A nanobody against a bacterial HIT domain protein

The target was a bacterial HIT domain-containing protein, a member of the family named for its histidine triad motif. Its site combined a hydrophobic patch, formed by side chains from a helix, strands and loops, with a more polar stretch rich in charged and hydrogen-bonding groups. All structures and outcomes described here were computed predictions, not measurements.

Target sequence: MPMFVDTSPPGQCIFCRLVAGEIPAAKVYEDTLTIAFMDIGQVNPGHVLVATRRHAATLLDITPEEAAAVMQTAQRMAQAVRRAFDPPGITLLQANGREGDQTVFHFHMHVVPRHAQDGIALTWPRKEPGPAVLQAYADRLRTALRGDDSVTSGGG

Starting nanobody sequence: EVQLVESGGGLVQPGGSLRLSCAASGFTISTSTMAWFRQAPGKEREGVSGIFIYYDVTYYADSVKGRFTISSDNAKNTVYLQMNSLRPEDTAVYYCARAKDSYYQSLDETGFDYWGKGTLVTVSS

The two are predicted to dock like this:
Amino acid sequence: MPMFVDTSPPGQCIFCRLVAGEIPAAKVYEDTLTIAFMDIGQVNPGHVLVATRRHAATLLDITPEEAAAVMQTAQRMAQAVRRAFDPPGITLLQANGREGDQTVFHFHMHVVPRHAQDGIALTWPRKEPGPAVLQAYADRLRTALRGDDSVTSGGG
Amino acid sequence: EVQLVESGGGLVQPGGSLRLSCAASGFTISTSTMAWFRQAPGKEREGVSGIFIYYDVTYYADSVKGRFTISSDNAKNTVYLQMNSLRPEDTAVYYCARAKDSYYQSLDETGFDYWGKGTLVTVSS
Repeated sequence: MPMFVDTSPPGQCIFCRLVAGEIPAAKVYEDTLTIAFMDIGQVNPGHVLVATRRHAATLLDITPEEAAAVMQTAQRMAQAVRRAFDPPGITLLQANGREGDQTVFHFHMHVVPRHAQDGIALTWPRKEPGPAVLQAYADRLRTALRGDDSVTSGGG
Repeated sequence: EVQLVESGGGLVQPGGSLRLSCAASGFTISTSTMAWFRQAPGKEREGVSGIFIYYDVTYYADSVKGRFTISSDNAKNTVYLQMNSLRPEDTAVYYCARAKDSYYQSLDETGFDYWGKGTLVTVSS
């Protein structure tokens, strides 16, 4: 399935309904671009979701302003989580597309308090392609950035 | 250990009714999204109905709307599927599943991480 396919039911996206006040939530913070509320399936006490108020499915669909606002709200939430729950760690997690393990197609970031042996395992196979291949990968990305026709993006 | 155990399947005549149960253990269903899927012989498994239990928000495949009702009982940690006006095309093994994300609203099976072994429903005269 393509990463950009939004499978949310039209007019029935659960986060849109939450933003509209149709579904109650334990809200922590909101502004014109973002909303933060407690995840009902707490991983550890203090697990917060930060979502865009506008329906946009993935990181590739939000505006740069929305991306900045979500990160700022997530930072605010992490600081509050640190003060209120004092966890030894915090993980920020945001998934895009089915192969990235996204299951709710309304952009959101998890702010997850972490503890030793809390049952969360972030593991992945590690490949070691060597310096020449890494340079080739970097060259491909630089080329893709220079080919961007968007007025809001520059090559780099 | 997360376990989902379906029951209530059987043989029923067209136009009849059955109520399926899914008893969950190893987690509390109250903050979960749960769903029923079915697989007819020779066909791919398809979503039937789901429930976001915390807010009692239900959703259904078009083929079963108006005939099937999904519900839950938090005290019994159990999800139900009431199937009315059954048709021969409803014949399938019915599976209960738990979504990876509590807020999941799709009947796409890739969003579900735990599955029961299924219960057979046969609609036949």

Residues are numbered sequentially along each chain, not by an antibody scheme. Each variant was built on the best design so far, called the incumbent, and compared with it.

The first edit was Tyr103Lys, in the binder's CDR3. The tyrosine lay against the target's Ile14, Phe15, Asp39, Ile40 and Leu49, and formed a hydrogen bond with the backbone of Ile40. The prediction was a probable impairment of binding, and the starting design stayed. The variant could not be placed on the target with confidence, so its contacts were unknown. A flexible, charged chain was presumably a poor substitute for an aromatic ring in such hydrophobic surroundings.

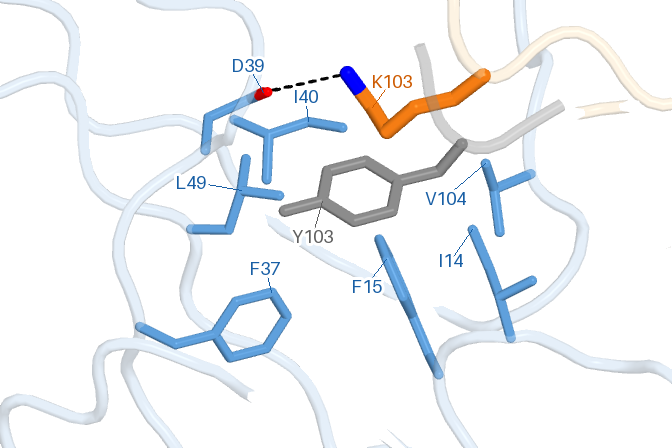
Tyr103Lys, with the old side chain in gray, the new one in orange and target residues, including Ile14, Phe15, Asp39, Ile40 and Leu49, in blue. In every panel, a dashed line is a polar contact in that particular model; some don't hold up in repeat predictions, and the text doesn't count them.

Thr110Tyr changed a CDR3 threonine that only grazed the target's Arg98. Its predicted effect on binding was an improvement, and the variant became the incumbent. The tyrosine formed hydrogen bonds with the backbone of the target's Arg98 and Gln102 and rested against Arg98 and Thr103. Its length probably let it bridge a gap, with the ring supplying contact surface and the hydroxyl reaching the main chain.

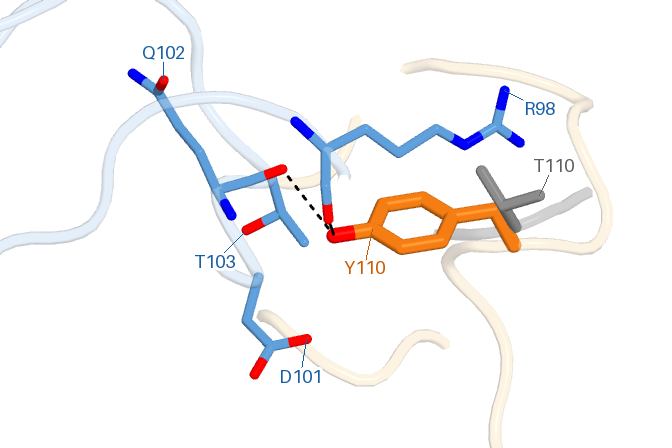
Thr110Tyr beside the target's Arg98, Asp101, Gln102 and Thr103.

Val57Ile added one carbon to a CDR2 side chain that just brushed the target's Arg17. This binder outperformed the incumbent in predicted binding, and the edit was carried forward. The isoleucine lightly touched the target's Ile14, Arg17 and Ile23, while the binder's Tyr110 gained packing against the target's Gln102. Slightly better coverage of the hydrophobic patch may have helped, although such faint contacts offered only a partial explanation.

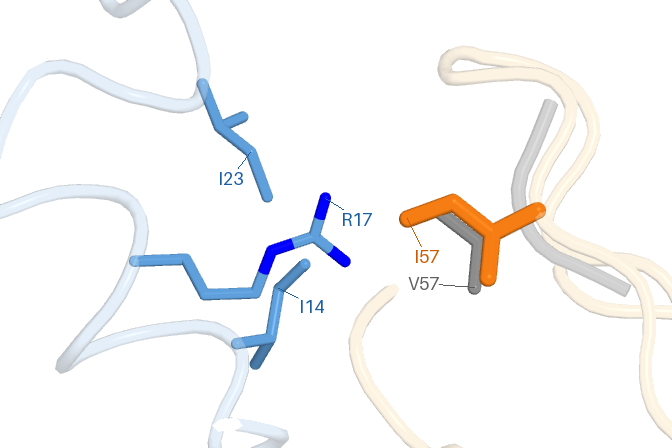
Val57Ile with the target's Ile14, Arg17 and Ile23.

Phe52Leu, also in CDR2, replaced a ring that leaned on the target's Ile14 and Ile40. The computed binding call was a gain, and Leu52 joined Ile57 and Tyr110 in the incumbent. The leucine kept the contact with Ile14 but not that with Ile40, so the contacts alone did not explain the result. A smaller hydrophobic side chain may have let neighboring residues settle more comfortably.

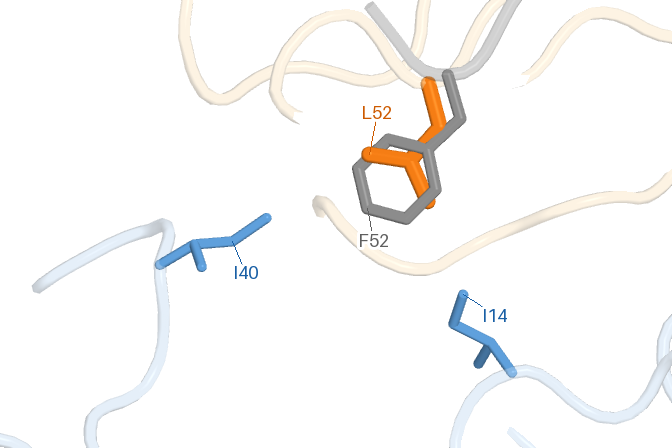
Phe52Leu with the target's Ile14 and Ile40.

Asp101Glu lengthened an acidic side chain in the binder's CDR3 that was hydrogen-bonded to the target's Thr103. The variant brought neither gain nor loss in predicted binding and was set aside. Glutamate retained that bond and added others to the target's His108, His110 and the backbone of Val104, while the binder's Leu52 lost its hold on Ile14. The new bonds may only have repaid the cost of stripping water from a charged group and fixing a longer chain in place.

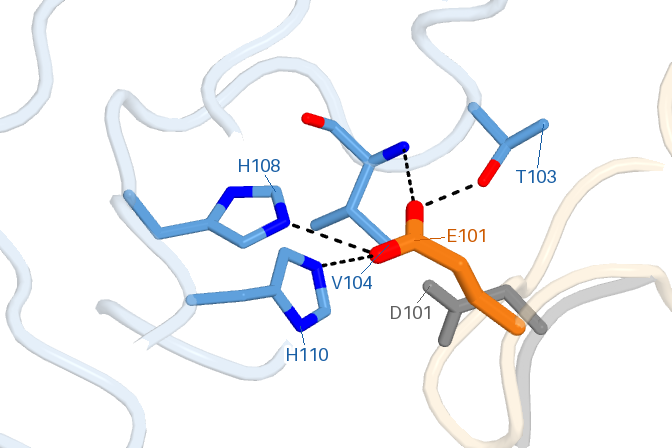
Asp101Glu with the target's Thr103, Val104, His108 and His110.

Tyr103Arg returned to the binder tyrosine that sat among the target's Ile14, Phe15, Asp39, Ile40 and Leu49. Against the target, this variant was predicted to perform far worse than the incumbent, and it was discarded. Arginine formed a salt bridge with Asp39 and still touched Phe15, but gave up the other packing and the bond to the Ile40 backbone. The binder's Thr31 also lost contact with Ile40, and its Tyr55 with the target's Pro24. Together with the lysine result, this suggested that a positive charge could not replace the ring's broad hydrophobic fit, even with an acidic partner nearby.

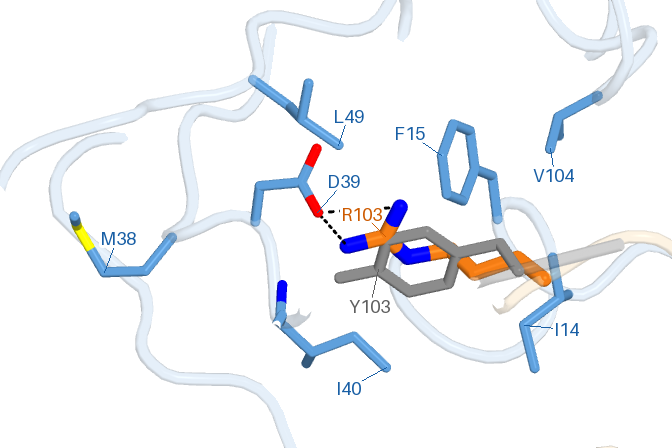
Tyr103Arg among the target's Ile14, Phe15, Asp39, Ile40 and Leu49.

Tyr55Phe removed the hydroxyl from a CDR2 residue that packed against the target's Ile23 and Pro24 and was hydrogen-bonded to the Pro24 backbone. In the model this was probably a wash, and the tyrosine stayed. Phenylalanine lost the bond but spread its contacts over the target's Ile14, Ile23, Pro24 and Ile40, while the binder's Gln105 slipped off Ile14. The hydroxyl therefore seemed dispensable, perhaps because wider nonpolar contact made up for it.

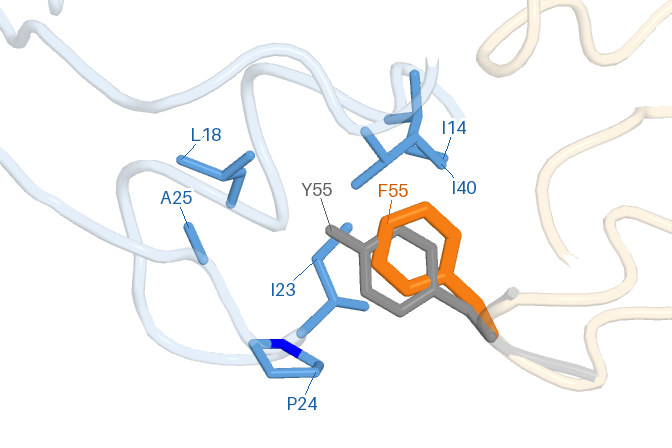
Tyr55Phe near the target's Ile14, Ile23, Pro24 and Ile40.

The next variant combined Tyr54Val and Tyr55Phe in CDR2 with Gln105Leu and Tyr110Thr in CDR3. In the incumbent, Tyr54 rested on the target's Ile40, Tyr55 on Ile23 and Pro24, and Gln105 on Ile14, while Tyr110 engaged Arg98, Gln102 and Thr103. The predicted effect on binding was a large reduction, and none of the edits was kept. Val54 scarcely reached Ile40, Phe55 touched Ile23, Pro24 and Ile40, and Leu105 stayed on Ile14. Thr110 packed and hydrogen-bonded with Arg98 alone, and the binder's Thr31 and Leu52 lost their packing. Undoing the earlier gain at position 110 probably contributed, and shrinking Tyr54 may have too, but the loss could not be assigned to one edit.

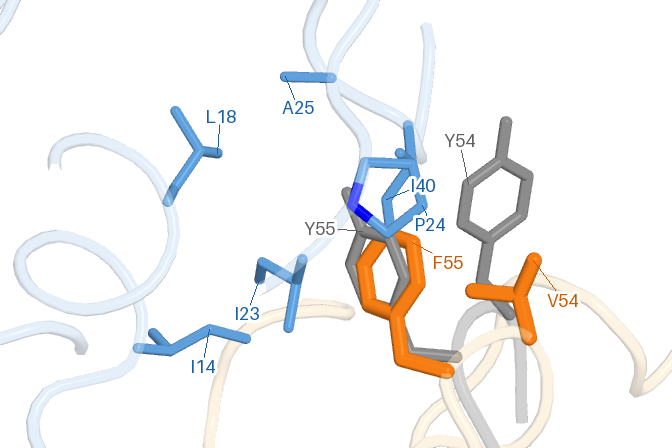
Tyr54Val and Tyr55Phe with the target's Ile14, Ile23, Pro24 and Ile40.

Tyr110Asn altered only the binder tyrosine that was bonded to the backbone of the target's Arg98 and Gln102 and lay against Arg98 and Thr103. This binder underperformed the incumbent in modelled binding and was not retained. Asparagine still touched Arg98 but made neither backbone bond. Although capable of hydrogen bonding, it was apparently too short to do the tyrosine's work.

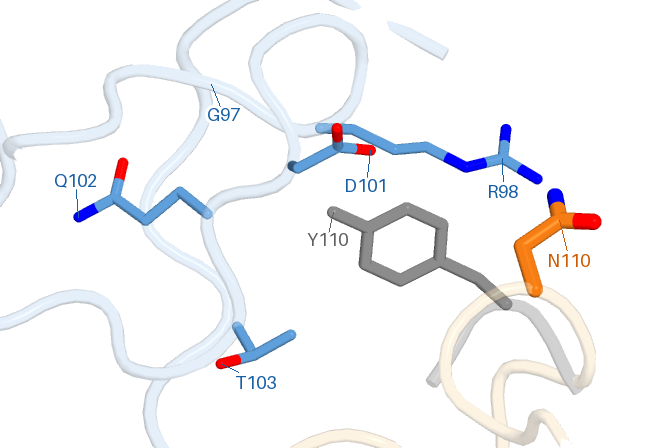
Tyr110Asn beside the target's Arg98, Gln102 and Thr103.

Lys100Leu exchanged a CDR3 lysine that lay against the target's Thr103. The predicted binding call was a loss, so the lysine remained. Leucine made only glancing contact with that threonine. A shorter, branched, uncharged side chain probably suited this polar part of the site less well, although the effects of reach and charge could not be separated.

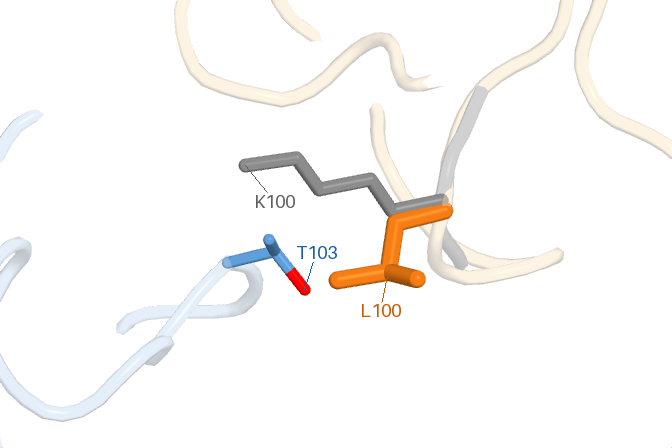
Lys100Leu next to the target's Thr103.

Tyr110Glu put an acid in place of the binder ring that spanned the target's Arg98, Gln102 and Thr103. The variant was predicted to bind worse and was dropped. Glutamate found no lasting contact with the target, despite the positive charge of Arg98 nearby. Like threonine and asparagine, it seemed to lack the combination of reach and flat surface that tyrosine offered.

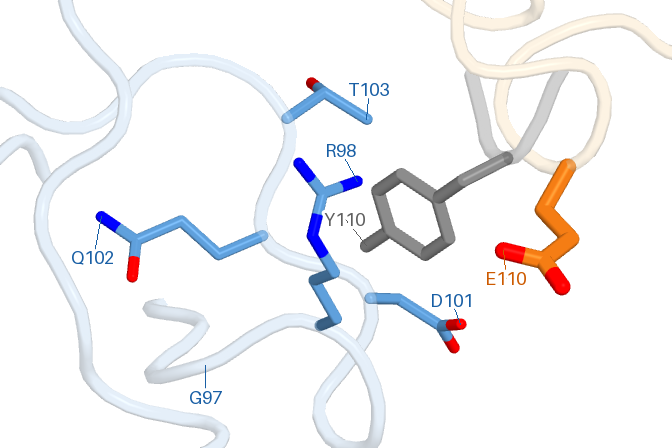
Tyr110Glu with the target's Arg98, Asp101, Gln102 and Thr103.

Leu107Phe enlarged a CDR3 residue that had no persistent contact with the target. The variant performed on par with the incumbent in predicted binding and was not adopted. Phenylalanine did not engage the target either. Elsewhere, the binder's Asp101 gained packing on the target's Thr103, and its Tyr110 lost the bond to the Gln102 backbone. The added bulk apparently had no target surface within reach.

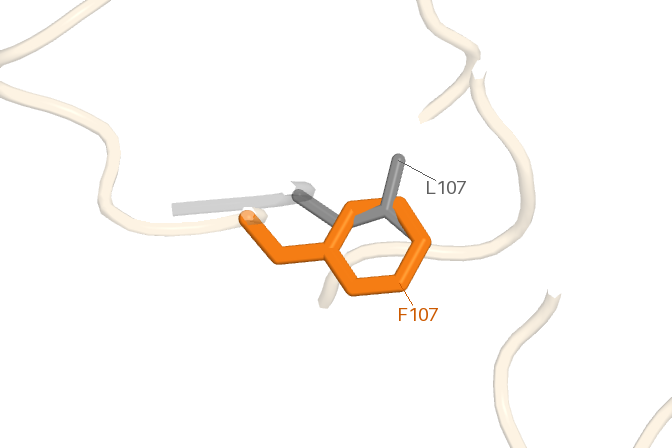
Leu107Phe, with no target residue close enough to be drawn.

Gln105Leu, now made alone, replaced the CDR3 glutamine that rested on the target's Ile14. The prediction was of probably no net change, and glutamine was retained. Leucine touched the target's Pro9 as well as Ile14, and the binder's Ile57 gained packing on Ile23, but its Leu52 lost Ile14. These shifts may have cancelled out. Since Gln105Leu and Tyr55Phe were each neutral alone, positions 54 and 110 were the likelier sources of the four-edit variant's loss.

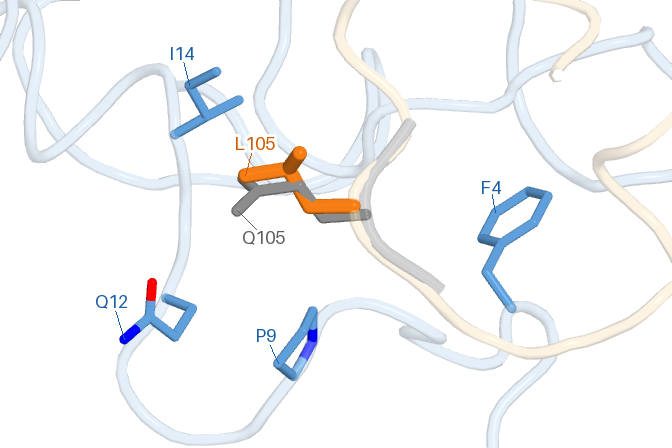
Gln105Leu near the target's Phe4, Pro9, Gln12 and Ile14.

Ser102Tyr introduced a large ring where a small CDR3 serine sat against the target's Ile40. Its computed effect on binding was a large reduction, and the incumbent stood. The tyrosine contacted the target's Ile40 and Gly41, while the binder's Thr31 lost its contact with Ile40. The ring probably crowded a tight part of the interface, so that touching more of the target did not mean fitting it better.

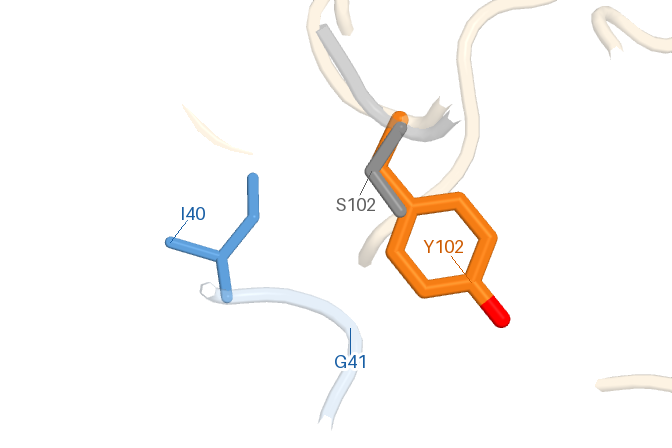
Ser102Tyr with the target's Ile40 and Gly41.

Another variant combined Thr31Val and Ser32Tyr in CDR1 with Ser102Gly and Glu109Asp in CDR3. Thr31 and Ser102 both lay against the target's Ile40, whereas Ser32 and Glu109 had no stable contact with the target. This binder outperformed the incumbent in predicted binding, and all four edits were kept. Val31 packed against Ile40 and Gly41, Gly102 only skimmed Ile40, and Tyr32 and Asp109 remained out of steady contact. The binder's Tyr103 gained contact with the target's Val104, while its Tyr55 lost the bond to the Pro24 backbone. A more hydrophobic residue at 31 and extra room at 102 may have improved the fit around Ile40, but no edit could be credited individually.

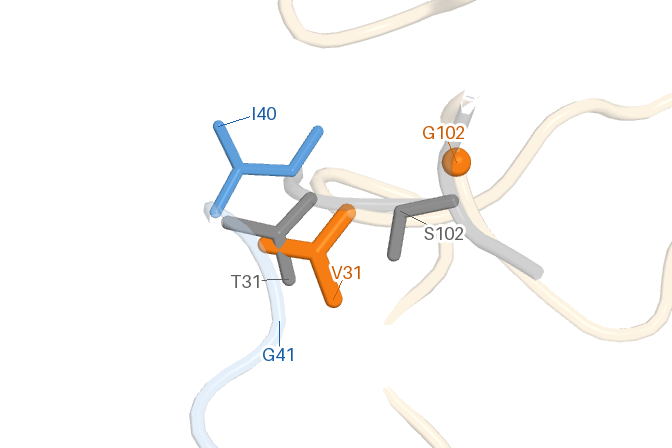
Thr31Val and Ser102Gly with the target's Ile40 and Gly41.

This variant was the best design overall, carrying Thr31Val, Ser32Tyr, Phe52Leu, Val57Ile, Ser102Gly, Glu109Asp and Thr110Tyr. It was predicted to bind far better than the starting nanobody, and its interface was modelled with confidence.

Final nanobody sequence: EVQLVESGGGLVQPGGSLRLSCAASGFTISVYTMAWFRQAPGKEREGVSGILIYYDITYYADSVKGRFTISSDNAKNTVYLQMNSLRPEDTAVYYCARAKDGYYQSLDDYGFDYWGKGTLVTVSS

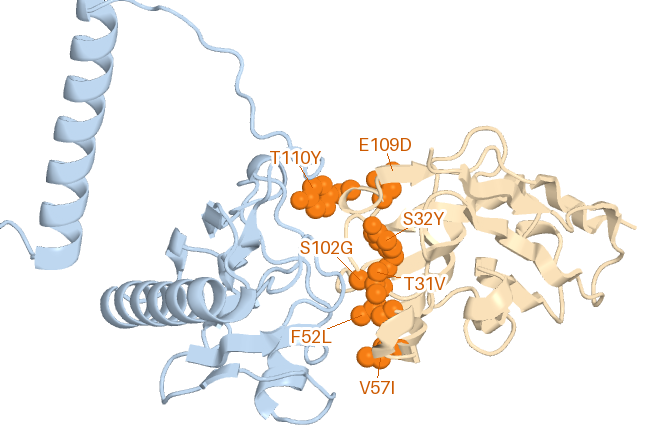
The whole final complex, with the target in pale blue, the binder in pale orange and the side chains that differ from the start as orange spheres.

The predictions favored a binder with tyrosines at two CDR3 positions. Tyr103 covered the target's Ile14, Phe15, Ile40, Leu49 and Val104 and bonded to the Ile40 backbone, while Tyr110 reached the backbone of Arg98 and Gln102. Around the target's Ile14, Ile23 and Ile40, they favored moderately sized aliphatic side chains, Leu52 and Ile57, alongside the rings of Tyr54 and Tyr55. Val31 and Gly102 were supported only as part of a group. On the polar side, the final model paired the binder's Lys100 with the target's Asp101 and the binder's Asp108 with the target's Arg98, though Asp108 was never varied.

The substitutions tried singly at binder positions 55, 101, 105 and 107 made little predicted difference, even when they added contacts. What the predictions argued against was a positive charge at 103, a shorter polar or acidic residue at 110, leucine in place of Lys100, and a bulky ring at 102.